The target is a lipocalin-like domain-containing protein from an unclassified Gemmatimonadota bacterium, and the sequence used here may be just one domain of it. The site combines strands and short helical stretches rich in aromatic and aliphatic side chains with more polar neighbouring loops.

Target sequence: MKRIQRLLAVSAVAAVACSDSFQPSVSNVSGIYQAQSFTTTDNAGTHDWIVAGASLELLLTPQGTSSGQLVVPDTTASGGFLIALLIGSWTLTGDIIKFDQAVDTFVRDLAWIATKDRLTADQTLGTGTRIKVVLTRQPL

The starting binder is a nanobody (VHH): EVQLVESGGGLVQTGDSLRLSCAASGSISSIDSMAWFRQAPGKQRELVARVSDIFPIQYADFAKVRFTISRDTAKQTVYLQMSSLRPEDTAVYYCAVITVRGTYWGQGTQVTVSS

The two are predicted to dock like this:
């Protein structure tokens, strides 16, 4: 049985990448990013993960390493939080950032669009769930 | 309502590999997760592995090295690849969908590992 990738066609991502006001480079994309918004949308509606208590922080170094943390509320009866350490590497191709991290989260699976002081992912997964995340570069 | 159908269980020998499959029908939301649990005779049902759109993949300690959970997201199907099987892995394996309102269970599939 062949594995089917969860990523959908990338045509919408390419359209966003045509902005001419910012040209991503390793130096101007590096930094600390925190999620300003983080939502999923499905047949049941839109769920705001920031309001629910989630957080996402990423450090991108000029050397191509990544670190950071994804914290997500656990929806089981016991509650609590699930935490992933986002240690690995990042690459930039055009305006697209990809992460290569040991922990298997959506952060590793998605393509991220770099614009000035922002990383954005907006994709519909194979489940039909649309995941939207806006990370904002933090001042030093 | 969610309906779950497991397959792939059977009798194998120590050291063998086995792949379990579970297909879900019905609506599964982005805050829900799919999981494998197991229950050996006389023991409580225990989590093996759990996956969702958002949550990091979780493995029980006994499963971290030898088992891999994966998903065919287009078909709402979850798999459990089990390798280096041991007699203590003998159990009924249950597919589950975990929601805030409760857990939906499959009928279970028997895995028996002989020495």
């Amino acid at each position: 049985m062949k594995r089917i990738q969860r990523l959908l066609a990338v045509s919408a991502v390419a359209a966003v990448a045509c902005s001419d006001s910012f040209q991503p480079s390793v130096s101007n994309v590096s930094g600390i990013y925190q999620a300003q918004s983080f939502t999923t949308t499905d047949n049941a509606g839109t769920h705001d993960w920031i309001v629910a208590g989630a957080s996402l922080e990423l450090l991108l170094t000029p050397q191509g390493t990544s670190s950071g943390q994804l914290v997500v509320p656990d929806t089981t009866a016991s509650g609590g939080f699930l935490i992933a350490l986002l240690i690995g590497s990042w690459t930039l191709t055009g305006d697209i950032i990809k992460f290569d991290q040991a922990v298997d989260t959506f952060v590793r699976d998605l393509a991220w669009i770099a614009t000035k002081d922002r990383l954005t992912a907006d994709q519909t997964l194979g489940t039909g769930t649309r995941i939207k995340v806006v990370l904002t570069r933090q001042p030093l | 309502e969610v309906q779950l159908v497991e397959s792939g269980g059977g009798l194998v020998q120590t050291g063998d590999s086995l792949r379990l499959s579970c297909a879900a029908s019905g609506s599964i939301s982005s805050i829900d997760s799919m999981a494998w649990f197991r229950q050996a005779p006389g023991k409580q049902r225990e989590l093996v592995a759990r996956v969702s759109d958002i949550f990091p993949i979780q493995y029980a300690d006994f499963a971290k090295v030898r088992f891999t959970i994966s998903r065919d997201t287009a078909k709402q199907t979850v798999y459990l690849q089990m390798s280096s099987l041991r007699p203590e892995d003998t159990a009924v394996y249950y597919c589950a969908v975990i929601t805030v309102r409760g857990t939906y269970w499959g009928q279970g599939t028997q895995v028996t590992v002989s020495s």

Residues are numbered sequentially along each chain, without an antibody numbering scheme. All structures and outcomes are computed rather than measured, with changes in binding read from how a model rates each variant's predicted interface.

## Variant 1: I54L

Binder I54, in CDR2, sits among target F38, T40, W49, V72, F106 and I131. The mutation I54L is predicted to impair binding severely, and the model cannot place the variant with confidence. Leucine is just as hydrophobic but branches farther from the backbone, so shape probably matters in this setting.

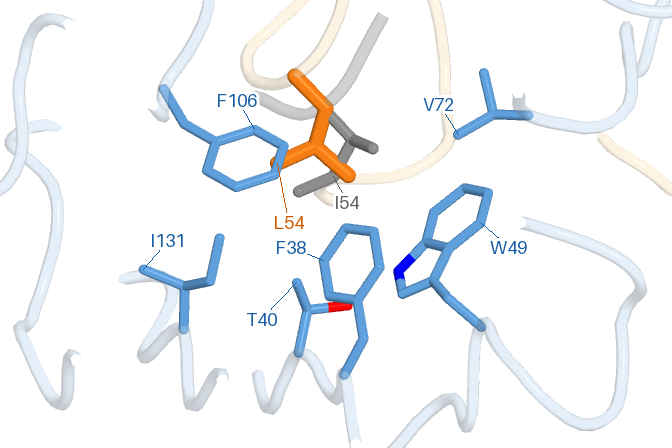
I54L among target F38, T40, W49, V72, F106 and I131, with the old side chain gray, the new one orange and the target's residues blue. Only one of the repeated predictions is pictured each time, with dashes for its possible hydrogen bonds; the discussion ignores those that don't recur across predictions.

## Variant 2: S29D/R50G

In CDR1, S29 grazes target D42 and A44, while R50 in CDR2 forms a salt bridge with target D74. Predicted binding is far weaker for S29D/R50G, which has no reliable pose. Glycine cannot make the salt bridge, and the new aspartate could repel D42; either might be responsible.

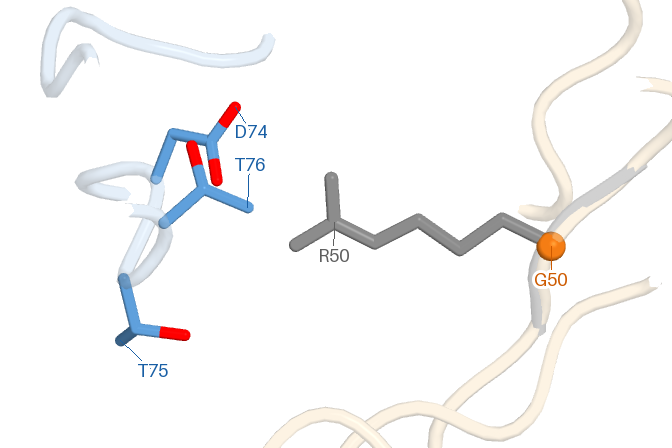
R50G, overlaid on the earlier pose, near target D74, T75 and T76.

## Variant 3: P56L

P56 in CDR2 rests against target L82, A84 and T105. P56L scores far below the starting design, and its placement is uncertain. Although leucine suits hydrophobic neighbours, it lacks the ring that restrains proline's backbone and may help shape the loop.

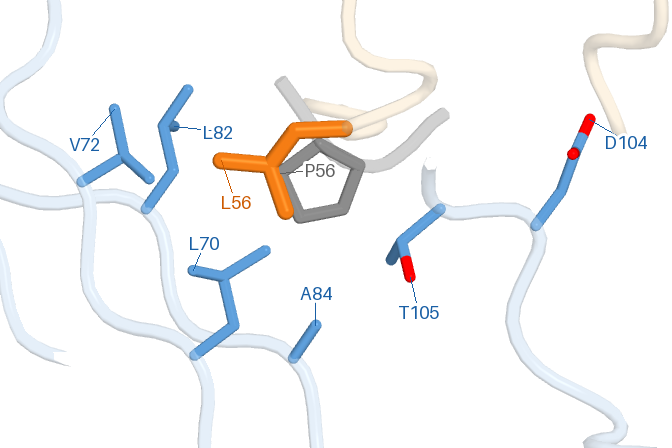
P56L beside target L82, A84, D104 and T105.

## Variant 4: S30T/F55P

S30 in CDR1 hydrogen-bonds to target T40 and D42, and F55 in CDR2 lies against target W49, V72, P73, D74, T75 and L82. Together, S30T/F55P is predicted to weaken binding greatly, leaving no dependable pose. Proline would remove a large hydrophobic surface and could distort CDR2, though the threonine may also contribute.

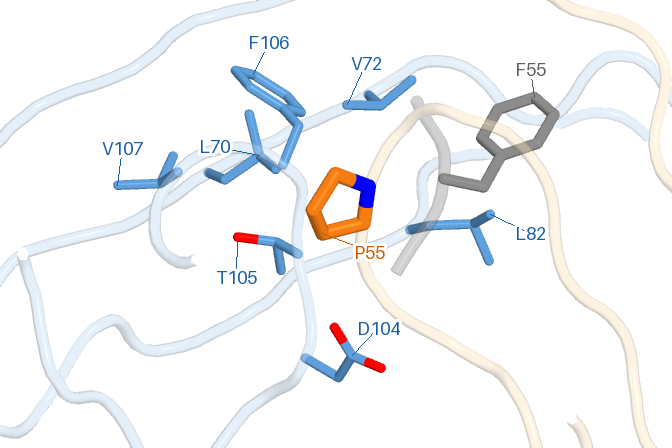
F55P, superposed on the earlier pose, near target L70, V72, L82 and F106.

## Variant 5: S30T/V100I

Here the mutation at S30, the partner of target T40 and D42, is paired with one at V100, a CDR3 residue touching target T75. S30T/V100I is predicted to diminish binding sharply, again without a trustworthy pose. Each mutation adds only a methyl group, which may mean that space is tight. S30T is shared with the previous variant but is never tested alone.

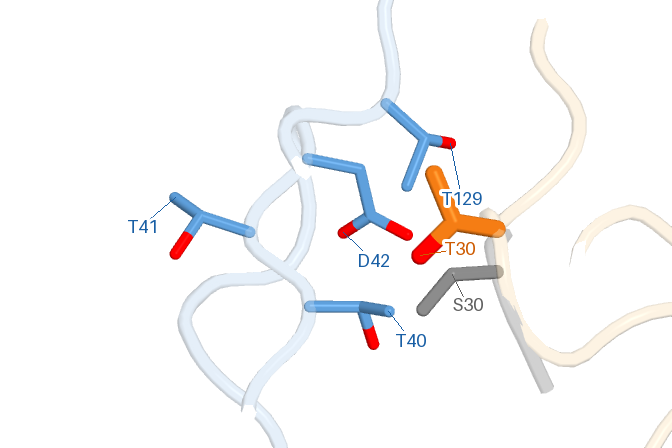
S30T, overlaid on the earlier pose, beside target T40, T41, D42 and T129.

## Variant 6: S52A/D53E

In CDR2, S52 has no steady contact with the target, whereas D53 lies against target L125 and T127 and hydrogen-bonds to T127 and T129. With S52A/D53E, predicted binding is much weaker and the pose is unresolved. Glutamate may overshoot the threonine hydroxyls, or the serine may have been supporting the loop.

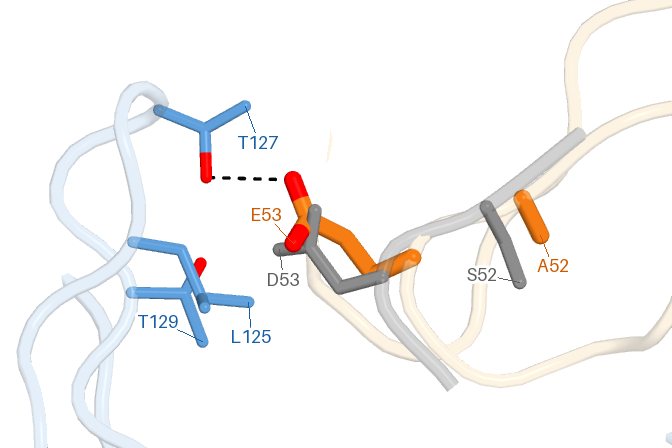
S52A/D53E near target L125, T127 and T129.

## Variant 7: F55M

The ring of binder F55 spans target W49, V72, L82 and the P73 to T75 loop. F55M is predicted to improve binding and becomes the best design so far. Methionine keeps only the contacts with V72 and L82, so the gain does not come from touching more residues. A flexible chain may simply settle against this aliphatic patch more easily than a rigid ring.

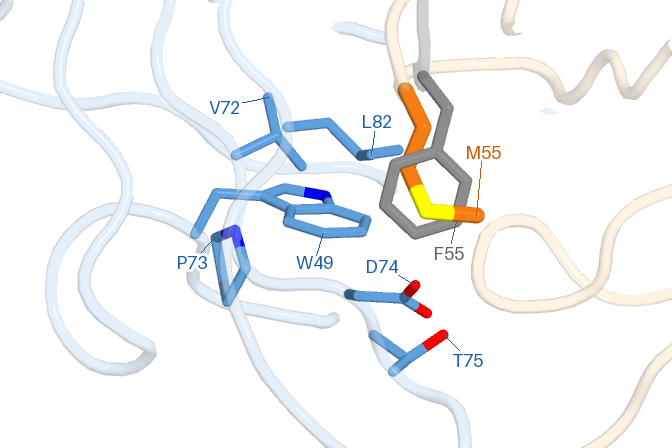
F55M with target W49, V72, P73, D74, T75 and L82.

## Variant 8: D32L/I54L

On the M55 background, D32 in CDR1 has no lasting target contact, and I54 occupies the cluster around target F38, W49 and F106. D32L/I54L is predicted to boost binding greatly, and both mutations are carried forward.

L32 now packs against target H47 and W49, while L54 retains F38, W49, V72 and F106 but leaves T40 and I131. The whole pose shifts. Binder F37 reaches target T76, and R50 adds packing against target D74 and a hydrogen bond to the T76 backbone. Binder S30 gives up target T40 and its backbone hydrogen bond with D42.

Covering aromatic rings with leucine is a plausible source of the gain, but D32L is not tested alone. Since I54L scored so poorly in the starting design, its effect appears to depend on the surrounding residues and the pose.

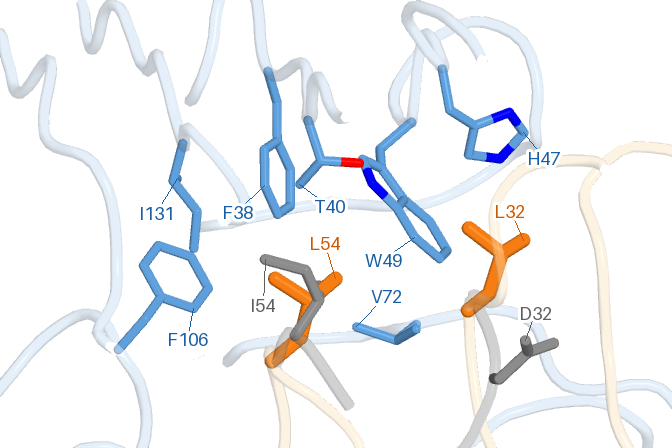
D32L/I54L among target F38, H47, W49, V72 and F106.

## Variant 9: S30K/L32K

S30 now hydrogen-bonds to target D42, and L32 covers target H47 and W49. S30K/L32K scores far below the best design so far and yields no convincing pose. Lysine might seem a natural partner for D42, but any such attraction is probably outweighed by its length or by the second charge placed against the aromatic rings.

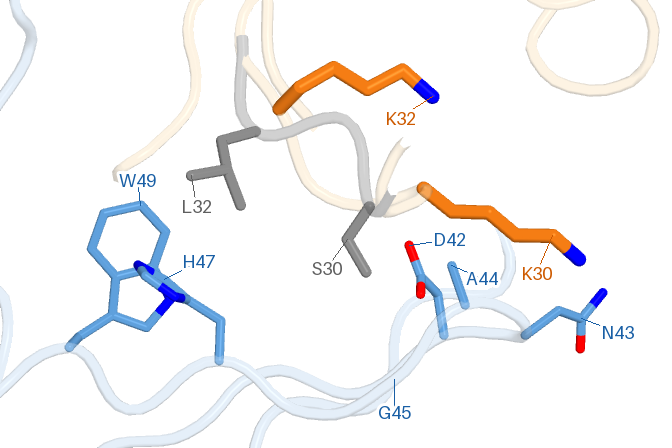
S30K/L32K, laid over the earlier pose, near target D42, H47 and W49.

## Variant 10: L32N/M55F

L32 contacts target H47 and W49, and in the shifted pose M55 lies along target L70, V72, L82, I83 and A84. L32N/M55F is predicted to weaken binding substantially. N32 keeps W49 but loses H47, and binder R50 no longer packs against target D74. F55 touches the same residues as methionine, so the contacts point more toward position 32, although a poorer fit of the ring could contribute.

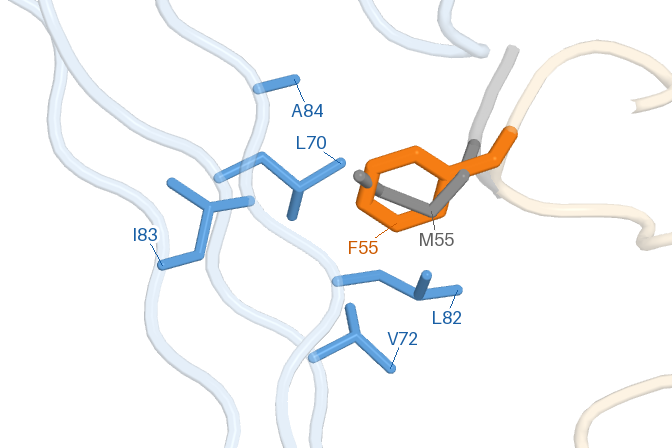
M55F against target L70, V72, L82, I83 and A84.

## Variant 11: I98R/V100L

In CDR3, I98 leans on target D74 and T76, and V100 now touches target H47. Predicted binding is far weaker with I98R/V100L, and no pose is well supported. Both side chains grow, and the arginine could compete with binder R50 for D74, but the two effects cannot be separated.

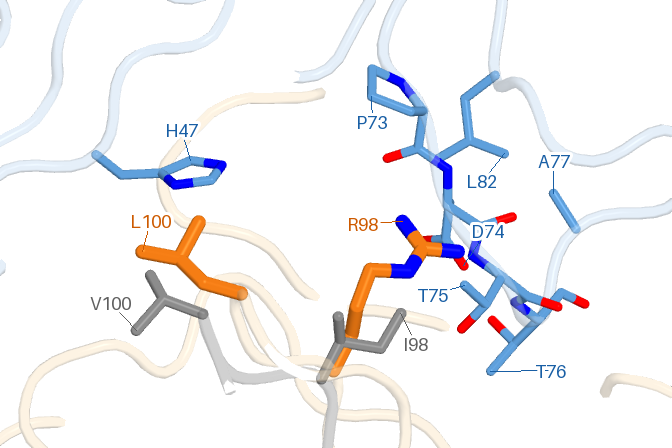
I98R/V100L, overlaid on the earlier pose, near target H47, D74 and T76.

## Variant 12: P56A

At this stage, binder P56 packs against target V103. P56A is predicted to impair binding heavily, and the model finds no secure placement. With both a larger and a smaller hydrophobic residue scoring poorly here, proline's hold on the backbone looks more important than side-chain size.

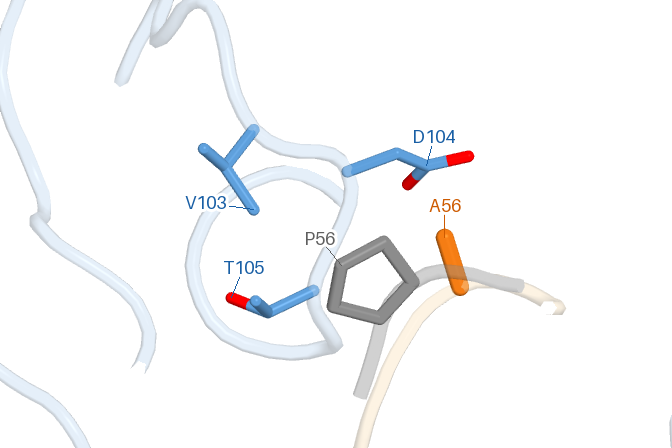
P56A beside target V103, D104 and T105.

## Variant 13: I28G/V100P

I28 in CDR1 only brushes target A44, and V100 rests on target H47. I28G/V100P is predicted to strengthen binding, making it the best design so far. G28 and P100 keep essentially the same contacts, while framework T73 of the binder gains a hydrogen bond to the backbone of target T127. Glycine may relax CDR1, or proline may stiffen CDR3, but the local contacts do not explain the gain.

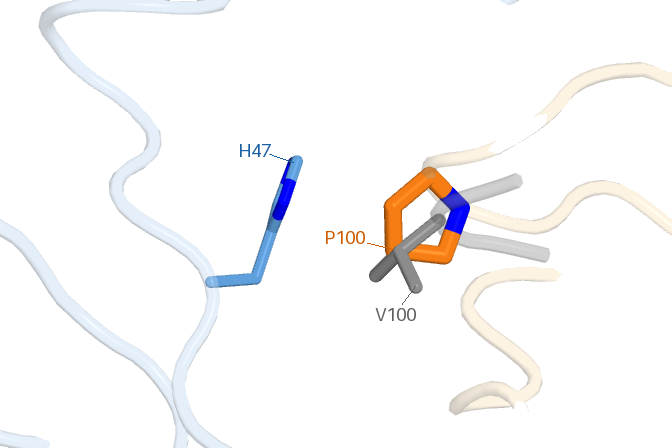
V100P next to target H47.

## Variant 14: R50M/P100N

R50 now packs against target D74, A77 and L82, forms a salt bridge with D74 and hydrogen-bonds to T76, while P100 sits on target H47. R50M/P100N scores far below the best design so far, with no credible pose. Methionine can imitate arginine's aliphatic stem but not its charged, hydrogen-bonding tip. That is a likely cost, though losing the proline may matter too.

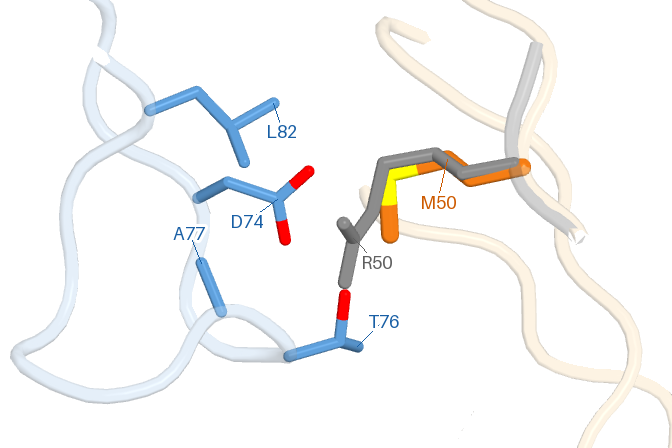
R50M, superposed on the earlier pose, with target D74, T76, A77 and L82.

## Variant 15: L32Q

Binder L32 bridges target H47 and W49. On its own, L32Q is predicted to diminish binding greatly. Like asparagine earlier, glutamine keeps W49 and loses H47. Farther away, binder D53 stops packing against target T129, and binder P56 against target D104. This single mutation suggests that a hydrophobic residue at 32 both covers the rings and helps keep CDR2 seated.

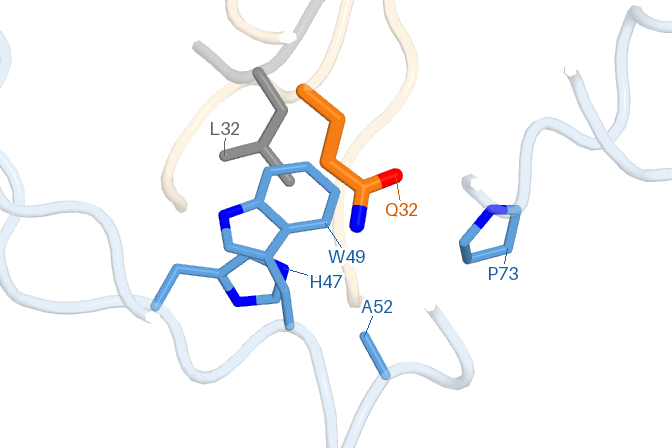
L32Q near target H47, W49, A52 and P73.

## Variant 16: R50N/L54T

R50 engages target D74 and T76, while L54 packs among target F38, W49, V72 and F106 and shares a backbone hydrogen bond with F106. For R50N/L54T, predicted binding is much weaker and the placement is unreliable. Asparagine is short and uncharged, and threonine would bring a hydroxyl into an underfilled hydrophobic cluster, so either could account for the drop.

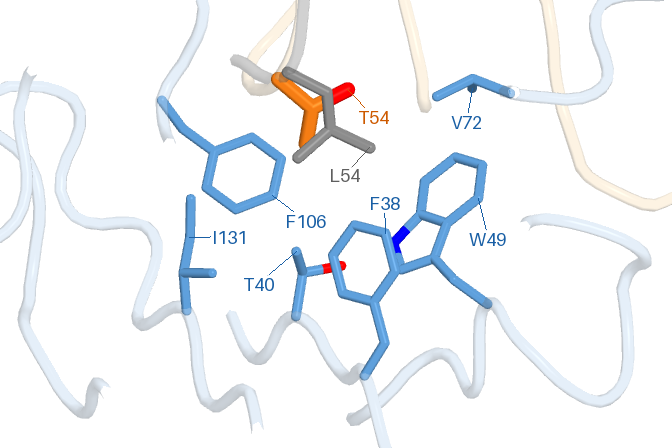
L54T, overlaid on the earlier pose, among target F38, W49, V72 and F106.

## Variant 17: S30R/P56S

S30 hydrogen-bonds to target D42, and P56 touches target V103 and D104. S30R/P56S is predicted to impair binding severely and gives no settled pose. Losing the proline could be enough, judging by P56L and P56A, so this says little about arginine at 30.

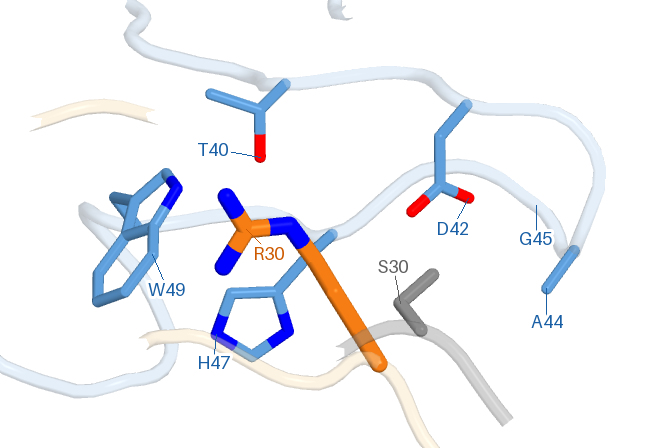
S30R, laid over the earlier pose, near target T40, D42, H47 and W49.

## Variant 18: G28A/S33N

In CDR1, G28 skims target A44 and S33 skims target D74. G28A/S33N scores far below the best design so far. Neither new residue contacts the target steadily, and three pairings disappear: binder L32 with target H47, binder D53's packing with target T129, and binder P56 with target D104. The cost is probably indirect, through a change in the shape of CDR1.

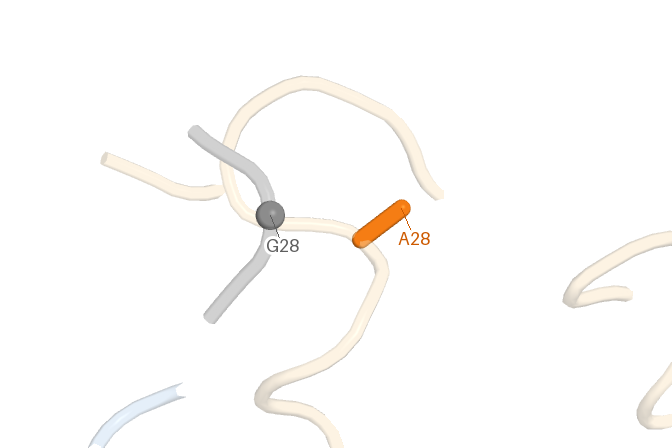
G28A, with the old binder laid onto the new pose and no target residue close enough to draw.

## What the target wants

The best design overall is variant 13, which carries I28G/D32L/I54L/F55M/V100P. It scores far above the start, and its interface is predicted with confidence.

Final sequence: EVQLVESGGGLVQTGDSLRLSCAASGSGSSILSMAWFRQAPGKQRELVARVSDLMPIQYADFAKVRFTISRDTAKQTVYLQMSSLRPEDTAVYYCAVITPRGTYWGQGTQVTVSS

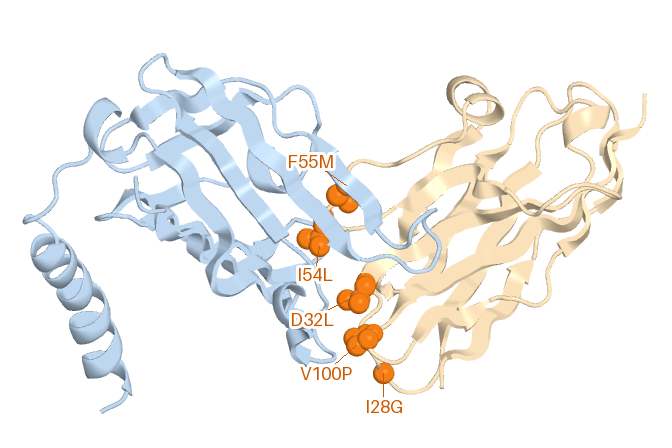
The whole final complex, with the target pale blue, the binder pale orange and side chains that differ from the start as orange spheres.

The predictions favor a hydrophobic centre built from binder L32 over target H47 and W49, L54 among target F38, W49, V72 and F106, and a flexible M55 along target L70, V72 and L82 to A84. Proline at binder position 56 appears to hold CDR2 in shape.

Around that centre, they favor keeping binder R50 against target D74 and T76, D53 against target T127 and T129, and a small S30 beside target D42, although these positions are only ever changed in pairs. Binder I98 and P100 supply compact packing at the edge, and G28 accompanies P100 in the best design.

The changes to avoid, by these predictions, are polar or charged residues at binder position 32 and any replacement of P56, and probably also loss of R50 or extra bulk in CDR1. Even isoleucine and leucine at 54 are not freely interchangeable, so a mutation needs judging together with its neighbours.